# Mutations in a minibinder against a ribonuclease P protein

The target was the ribonuclease P protein component from Rhodocyclales, part of the enzyme that trims precursor tRNAs. Its site comprised an exposed strand edge, a neighboring hydrophobic surface and the helices near the N-terminus, all bordered by arginines.

Target sequence: MPRAVVDQGFRGEHRLRKTDEFSSVFAFRRTLRGKHFELLFRPNAKASARLGVIIAKKFARSAVKRNLIRRIVRESFRLSRGGLPERDIVVRLAIRPNAPDRRALRSEIDELFARLSQ

Starting 67-residue minibinder: QLHVDFDKFSPKQKALALKELDKTMAEFEKALKDTDLDFVGSPGLAEEFLFMQYMERFLKKAQKIAQ

Predicted starting complex, target first:
Amino acid sequence: MPRAVVDQGFRGEHRLRKTDEFSSVFAFRRTLRGKHFELLFRPNAKASARLGVIIAKKFARSAVKRNLIRRIVRESFRLSRGGLPERDIVVRLAIRPNAPDRRALRSEIDELFARLSQ
Amino acid sequence: QLHVDFDKFSPKQKALALKELDKTMAEFEKALKDTDLDFVGSPGLAEEFLFMQYMERFLKKAQKIAQ
Repeated sequence: MPRAVVDQGFRGEHRLRKTDEFSSVFAFRRTLRGKHFELLFRPNAKASARLGVIIAKKFARSAVKRNLIRRIVRESFRLSRGGLPERDIVVRLAIRPNAPDRRALRSEIDELFARLSQ
Repeated sequence: QLHVDFDKFSPKQKALALKELDKTMAEFEKALKDTDLDFVGSPGLAEEFLFMQYMERFLKKAQKIAQ
């Protein structure tokens, strides 16, 4: 686990050098932004796209709303997966939705995944 | 590019960088508690990306310490 090496390194010099090893990873990471969602992605050496989801509770305080958003993202990913590039993809809710507009959120994430295919 | 050569830091610069790293790690741990993470086919992917975002912030601050 990369954070364990940073937290539990031997000497301060070792801890600092370990943080710099991440600089090459930042060079490969890319971002696509929608109205509420951000897609963060990087190349992977796998046979298919992989998905992660990040929802800060301040952007969706209700667990019901967070579950709805997760389901919308997962369904879009499942249906889009065959056309997505071989990338690690993380969807982050970056702006608080004013109301639970499932159709708008779904359309947004569908469009973001389609942009990855281009 | 966020490259920092910590071997060139003076002892004072190393102390400042380590203090900032500890602060960044504390902020990351707090963010983990305030955030729902999920995955499909890759356990820990979202946590890894969140951690990398905090390390990016730290390295930018370390570049300023080097100046």

All structures and binding changes came from a computational model that assessed predicted interfaces; none was measured. Each trial added script-chosen mutations to the best design so far, called the reference, and these were discarded unless stated otherwise.

## The N-terminal loop and the paired strand

In trial 1, F6E+D34E+L45G was predicted to weaken binding greatly. In the reference, binder loop residue Phe6 lay against target Leu16 and Asp20, and binder Asp34 made a backbone hydrogen bond to target Lys57. Leu45, in the binder's second helix, nestled among target Arg50, Leu51, Asp88 and Val90. The variant could not be placed reliably, but the removal of two hydrophobic side chains was a plausible cause.

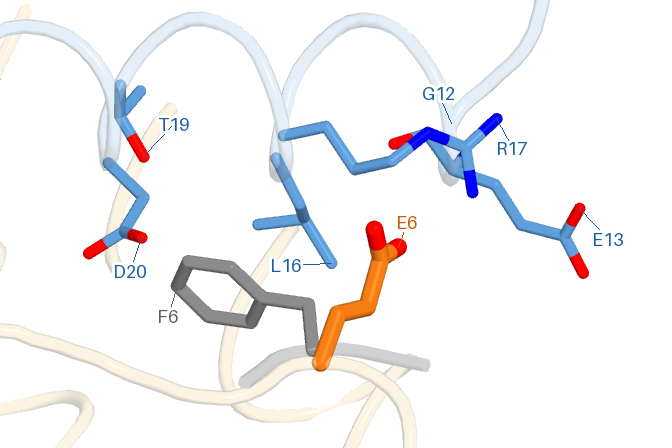
F6E laid onto the reference pose near target Leu16 and Asp20, with the old side chain gray, the new one orange and target residues blue. Only one of the repeated predictions is pictured each time, with dashes for its possible hydrogen bonds; the text follows the consensus of the predictions, so the two can differ.

Predicted affinity fell with K14R+G41K+E56R in trial 2. Binder Lys14 and Glu56, one on each helix, had formed salt bridges with target Glu13 and Arg29, respectively, while binder loop residue Gly41 grazed target Arg50. No dependable complex emerged, although the new positive charges at positions 41 and 56 may have repelled those arginines.

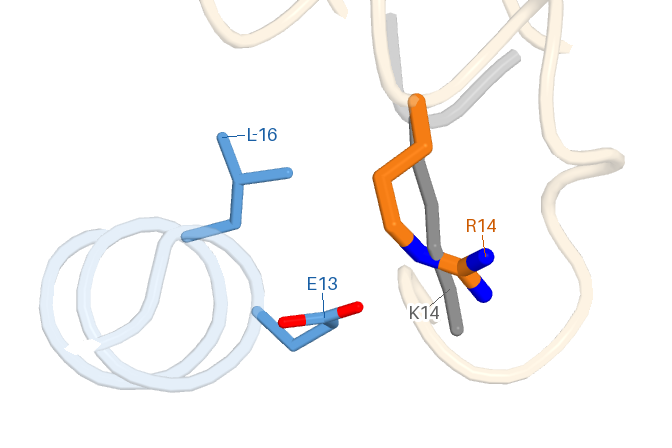
K14R beside target Glu13 and Leu16.

Trial 3, K14H+D36Q, was computed to be strongly unfavorable. Asp36 of the binder strand had paired with the backbone of target Ile55 and formed salt bridges with target Arg66 and Arg70. Neutral glutamine cannot replace those bridges, and a mostly uncharged histidine would be a weaker partner for target Glu13. The variant's pose was too uncertain to confirm either loss.

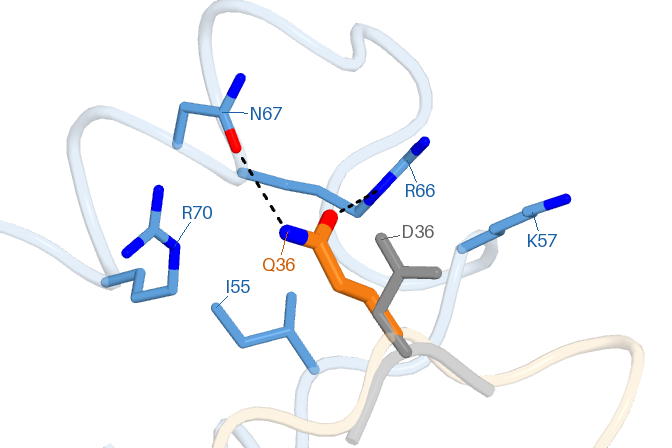
D36Q near target Ile55, Arg66 and Arg70.

With L2F+F6Y+A46I in trial 4, predicted affinity was far lower. All three mutations enlarged side chains already in contact: binder Leu2 with target Phe26, binder Phe6 with target Leu16, and binder Ala46 with target Gly52 and Ile54. Crowding may have been responsible, but no reliable binding mode was obtained.

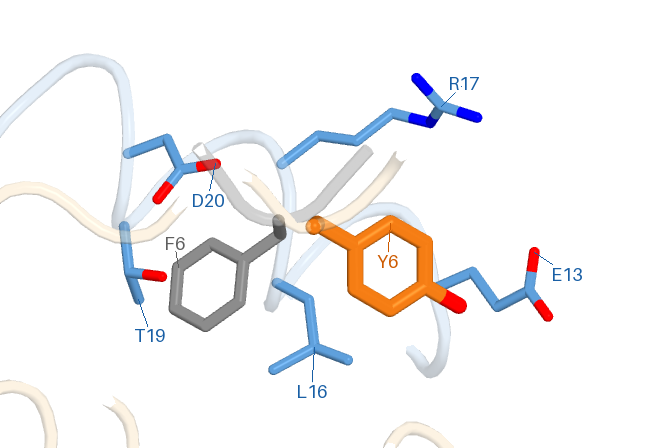
F6Y near target Leu16, Arg17 and Asp20.

In trial 5, D38V+F51E was predicted to weaken binding. Valine at binder strand position 38 kept the backbone bond to target Val53 but gave up salt bridges to target Arg70 and Arg74. On the second helix, binder Phe51 had touched target Pro2, Arg3, Val6 and Phe22, whereas glutamate reached only Phe22. The binder's first helix also lost contacts with target Arg3 and Val6. Both lost charge pairing and poorer hydrophobic packing could have contributed.

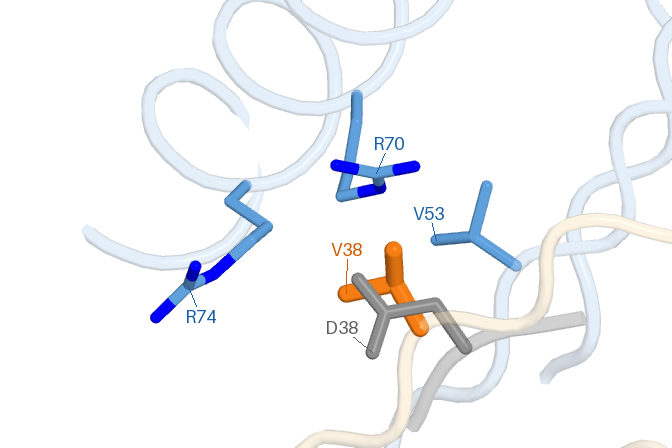
D38V beside target Val53, Arg70 and Arg74.

## The two helices and their surroundings

H3S+K14M+G41D lowered predicted affinity in trial 6. Binder Ser3 lacked the histidine's hydrogen bond to target Asp20, and binder Met14 still touched target Glu13 and Leu16 but formed no salt bridge. Binder Asp41 only brushed target Leu51, which lost its backbone bond to binder Val40. Together these polar losses probably accounted for the decline.

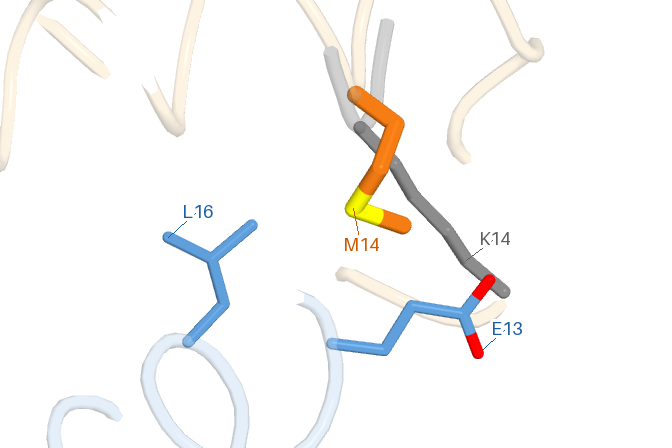
K14M beside target Glu13 and Leu16.

In trial 7, L18I+L21E caused predicted affinity to fall steeply. Both leucines belonged to the binder's first helix, Leu18 resting on target Gly12 and Leu16, and Leu21 on target Val6, Arg15 and Thr19. Burying a carboxylate at position 21 may have been costly, although the variant had no trustworthy pose to inspect.

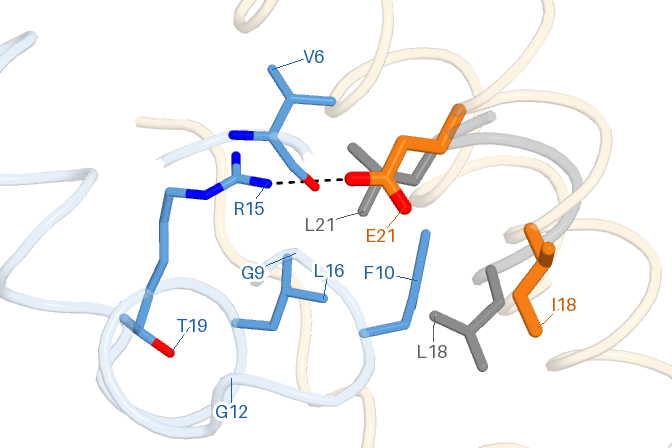
L21E and L18I near target Val6, Gly12, Arg15, Leu16 and Thr19.

Trial 8, K12E+Q53G, was computed to be favorable and became the reference. Binder position 12, in the first helix, had no persistent target contact before or after. In the second helix, binder Gln53 had skimmed target Arg92, and glycine only skimmed target Arg29. Binder Ala46 lost contact with target Ile54. The contacts did not explain the gain, though a more negative binder might suit this basic target.

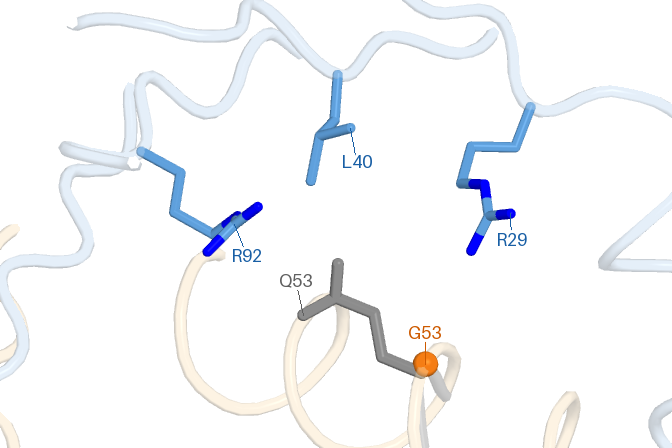
Q53G near target Arg29, Leu40 and Arg92.

Predicted affinity was lower for L18E+E47R+L59M in trial 9. Binder Glu18 stayed against target Leu16 and added a salt bridge and a backbone hydrogen bond with target Arg15, while binder Lys14 lost its bridge to target Glu13. Binder Met59 kept target Phe26 and exchanged Ser23 for Thr19 and Asp20. Binder Glu47 had no stable partner in this reference, but arginine there approached target Arg3, suggesting repulsion.

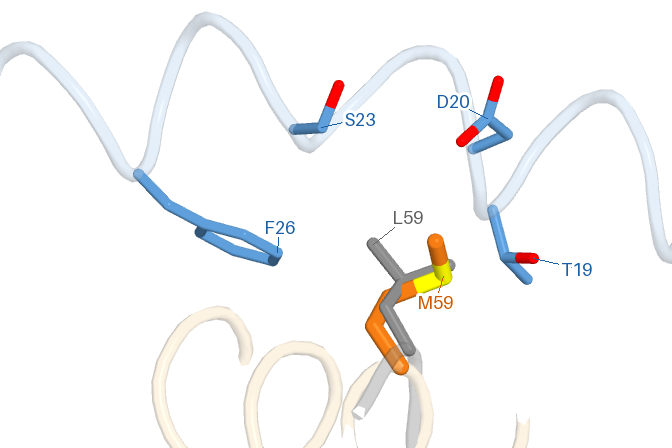
L59M among target Thr19, Asp20, Ser23 and Phe26.

In trial 10, L21K+L37D+A46V was predicted to weaken binding severely. Binder Leu21 had lain against target Arg15 and Thr19, binder Leu37 against target Ile54, and binder Ala46 against target Gly52. The new complex was poorly defined. Charging two packing positions and enlarging a third were all possible causes, echoing trials 4 and 7.

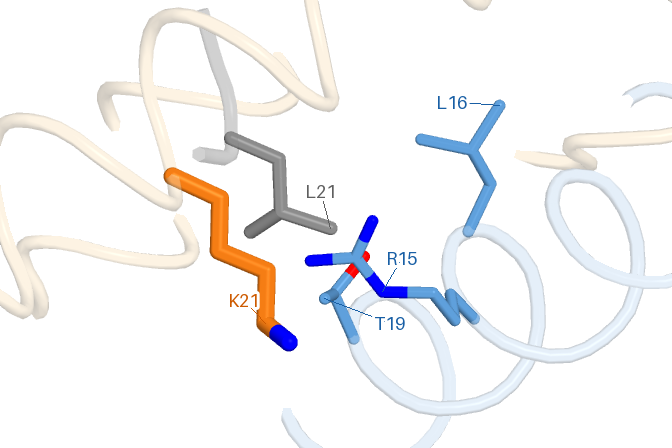
L21K laid onto the reference pose near target Arg15, Leu16 and Thr19.

L18E+E47R, in trial 11, was computed to be unfavorable. Binder Glu18 retained target Leu16 but lost the leucine's contact with Gly12 and made no bridge to Arg15. Binder Arg47 scarcely reached target Val6. Packing may thus have been lost without compensation, and the pair was unfavorable even without the L59M of trial 9.

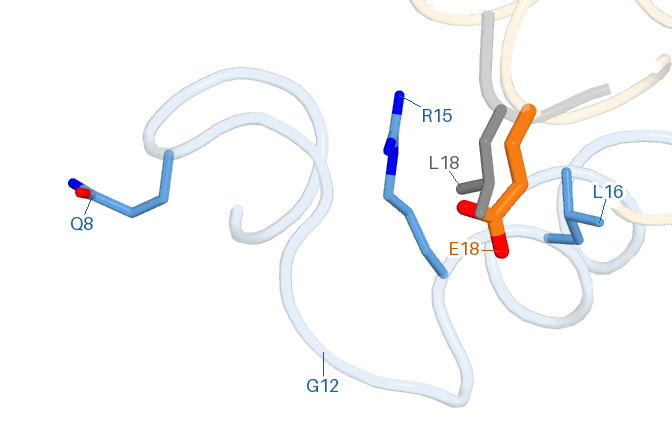
L18E near target Gly12, Arg15 and Leu16.

## The polar margins of the site

With F39D+E47R in trial 12, predicted affinity rose, and both mutations were carried forward. Phe39 of the binder strand had made only glancing contact with target Leu51 and Gly52, whereas Asp39 formed a backbone hydrogen bond with target Arg74. Binder Arg47 just reached target Met1, and binder Phe58 left target Leu16. Because E47R had appeared in two unfavorable variants, an acid near the target's arginines seemed the likelier contributor, but it was never tested alone.

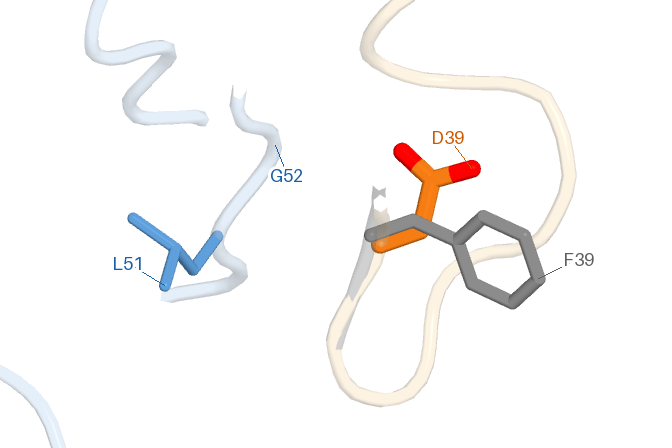
F39D beside target Leu51 and Gly52.

Trial 13, Q1K+H3K, left predicted affinity essentially unchanged, and the reference was retained. Binder position 1 lost a marginal contact with target Ala27. Binder Lys3 gave up the histidine's hydrogen bond and merely grazed target Asp20 and Ser23. That bond may have mattered little, or been offset by new packing of binder Phe28 and Phe58 on target Met1 and Leu16.

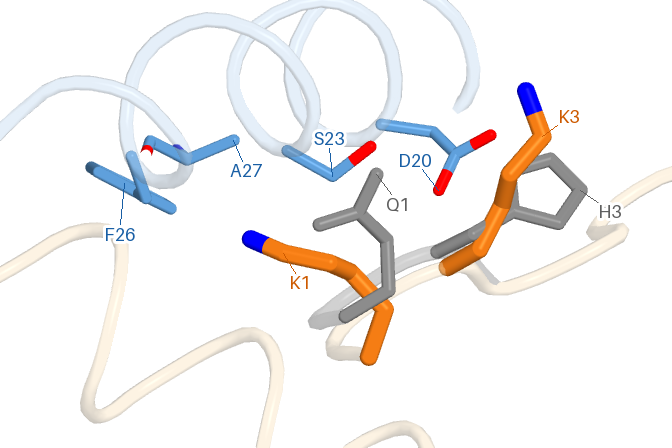
H3K and Q1K near target Asp20, Ser23 and Ala27.

In trial 14, H3K+L18E+R47K was predicted to strengthen binding and became the reference. Binder Lys3 again lacked the bond to target Asp20. As in trial 9, binder Glu18 bonded to target Arg15 while binder Lys14 lost target Glu13. Binder Lys47, unlike the arginine, settled against target Val6 and formed a salt bridge with target Asp7. Binder Leu21, Met25 and Phe51 also gained contact with target Phe10. Given the earlier results with L18E, the benefit probably depended on the combination or the new background.

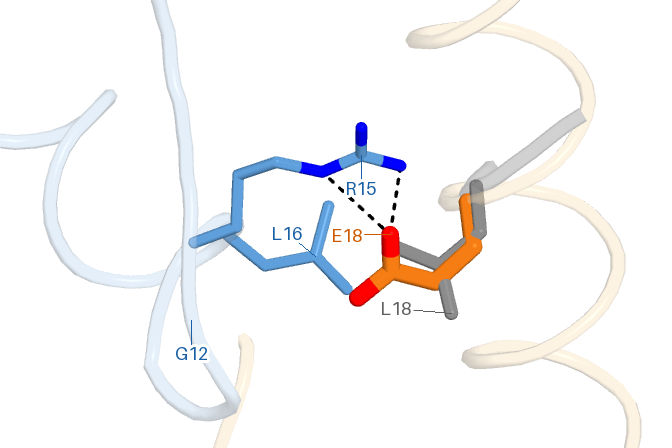
L18E with target Gly12, Arg15 and Leu16.

Predicted affinity fell with K3L+F6N in trial 15. Binder Leu3 made fuller contact with target Asp20 and Ser23, and binder Asn6 still touched target Leu16. However, binder Leu2, Glu18 and Leu21 lost packing against target Phe26, Leu16 and Arg15, respectively. A small polar amide probably covered target Leu16 less well than the aromatic ring had, and the loop may have shifted.

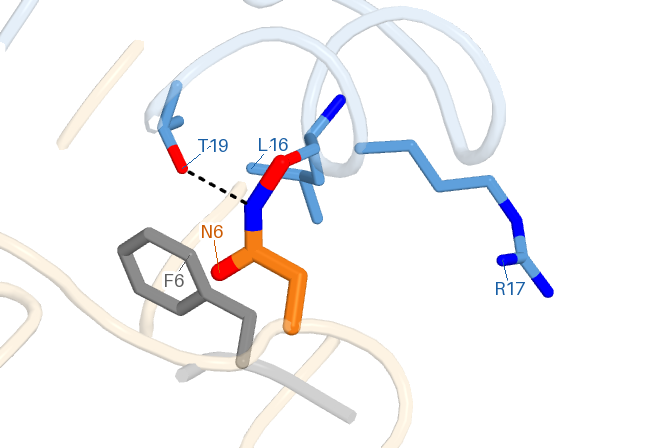
F6N near target Leu16, Arg17 and Thr19.

Trial 16, D22N+E56I, was computed to be unfavorable. At binder position 22, in the first helix, the salt bridge to target Arg15 became a hydrogen bond. Binder Ile56 stayed against target Phe26 but could not pair with Arg29. Losing both acids apparently outweighed gains elsewhere, including a bridge from binder Asp36 to target Arg70.

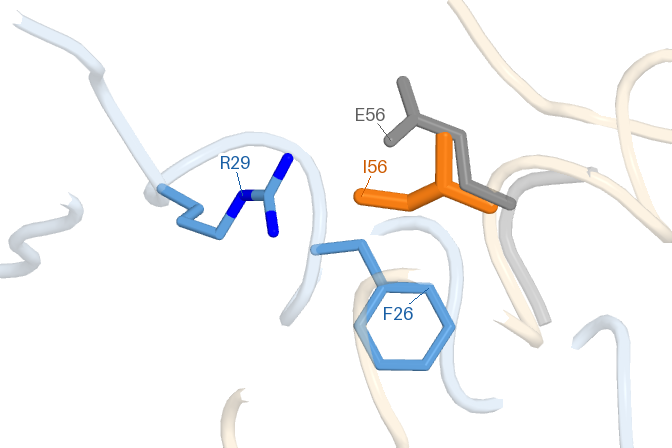
E56I beside target Phe26 and Arg29.

## The whole interface

The best design was that of trial 14, whose predicted affinity was far higher than at the start. It carried H3K+K12E+L18E+F39D+E47K+Q53G, and its interface was modelled with confidence.

Final sequence: QLKVDFDKFSPEQKALAEKELDKTMAEFEKALKDTDLDDVGSPGLAKEFLFMGYMERFLKKAQKIAQ

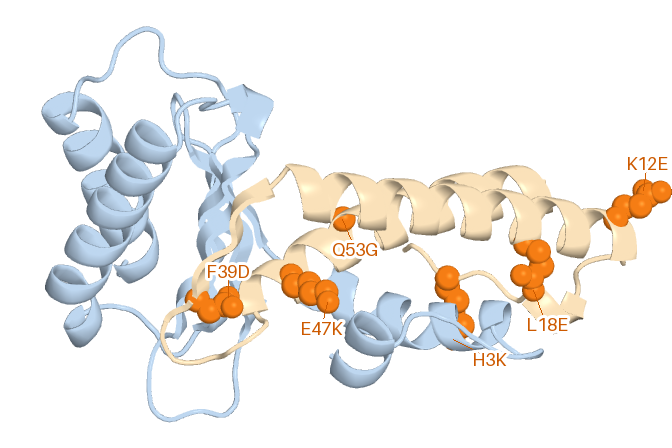
The final complex, with the target pale blue, the binder pale orange and side chains that differ from the start as orange spheres.

The predictions favored a binder that kept its backbone paired with target Leu51, Val53, Ile55 and Lys57 and preserved its hydrophobic contacts. Binder Leu37, Leu45, Ala46 and Phe49 covered the target's sheet, binder Phe51, Met52 and Met55 covered the region of target Phe22 and Phe26, and binder Phe6 and Leu21 met target Leu16 and Phe10. Binder positions 49, 52 and 55 were never varied.

Around this core, the predictions favored acids facing target arginines: binder Asp22 at Arg15, Asp36 at Arg66, Asp38 at Arg70 and Arg74, Asp39 near Arg74, and Glu56 at Arg29. Binder Glu18 was favorable only in the combination that placed binder Lys47 against target Asp7. Variants that removed the acids at binder positions 22, 36, 38 or 56, put polar residues or glycine at positions 6, 21, 37, 45 or 51, or enlarged Ala46 were disfavored. Since every trial combined mutations, these individual preferences remained inferences.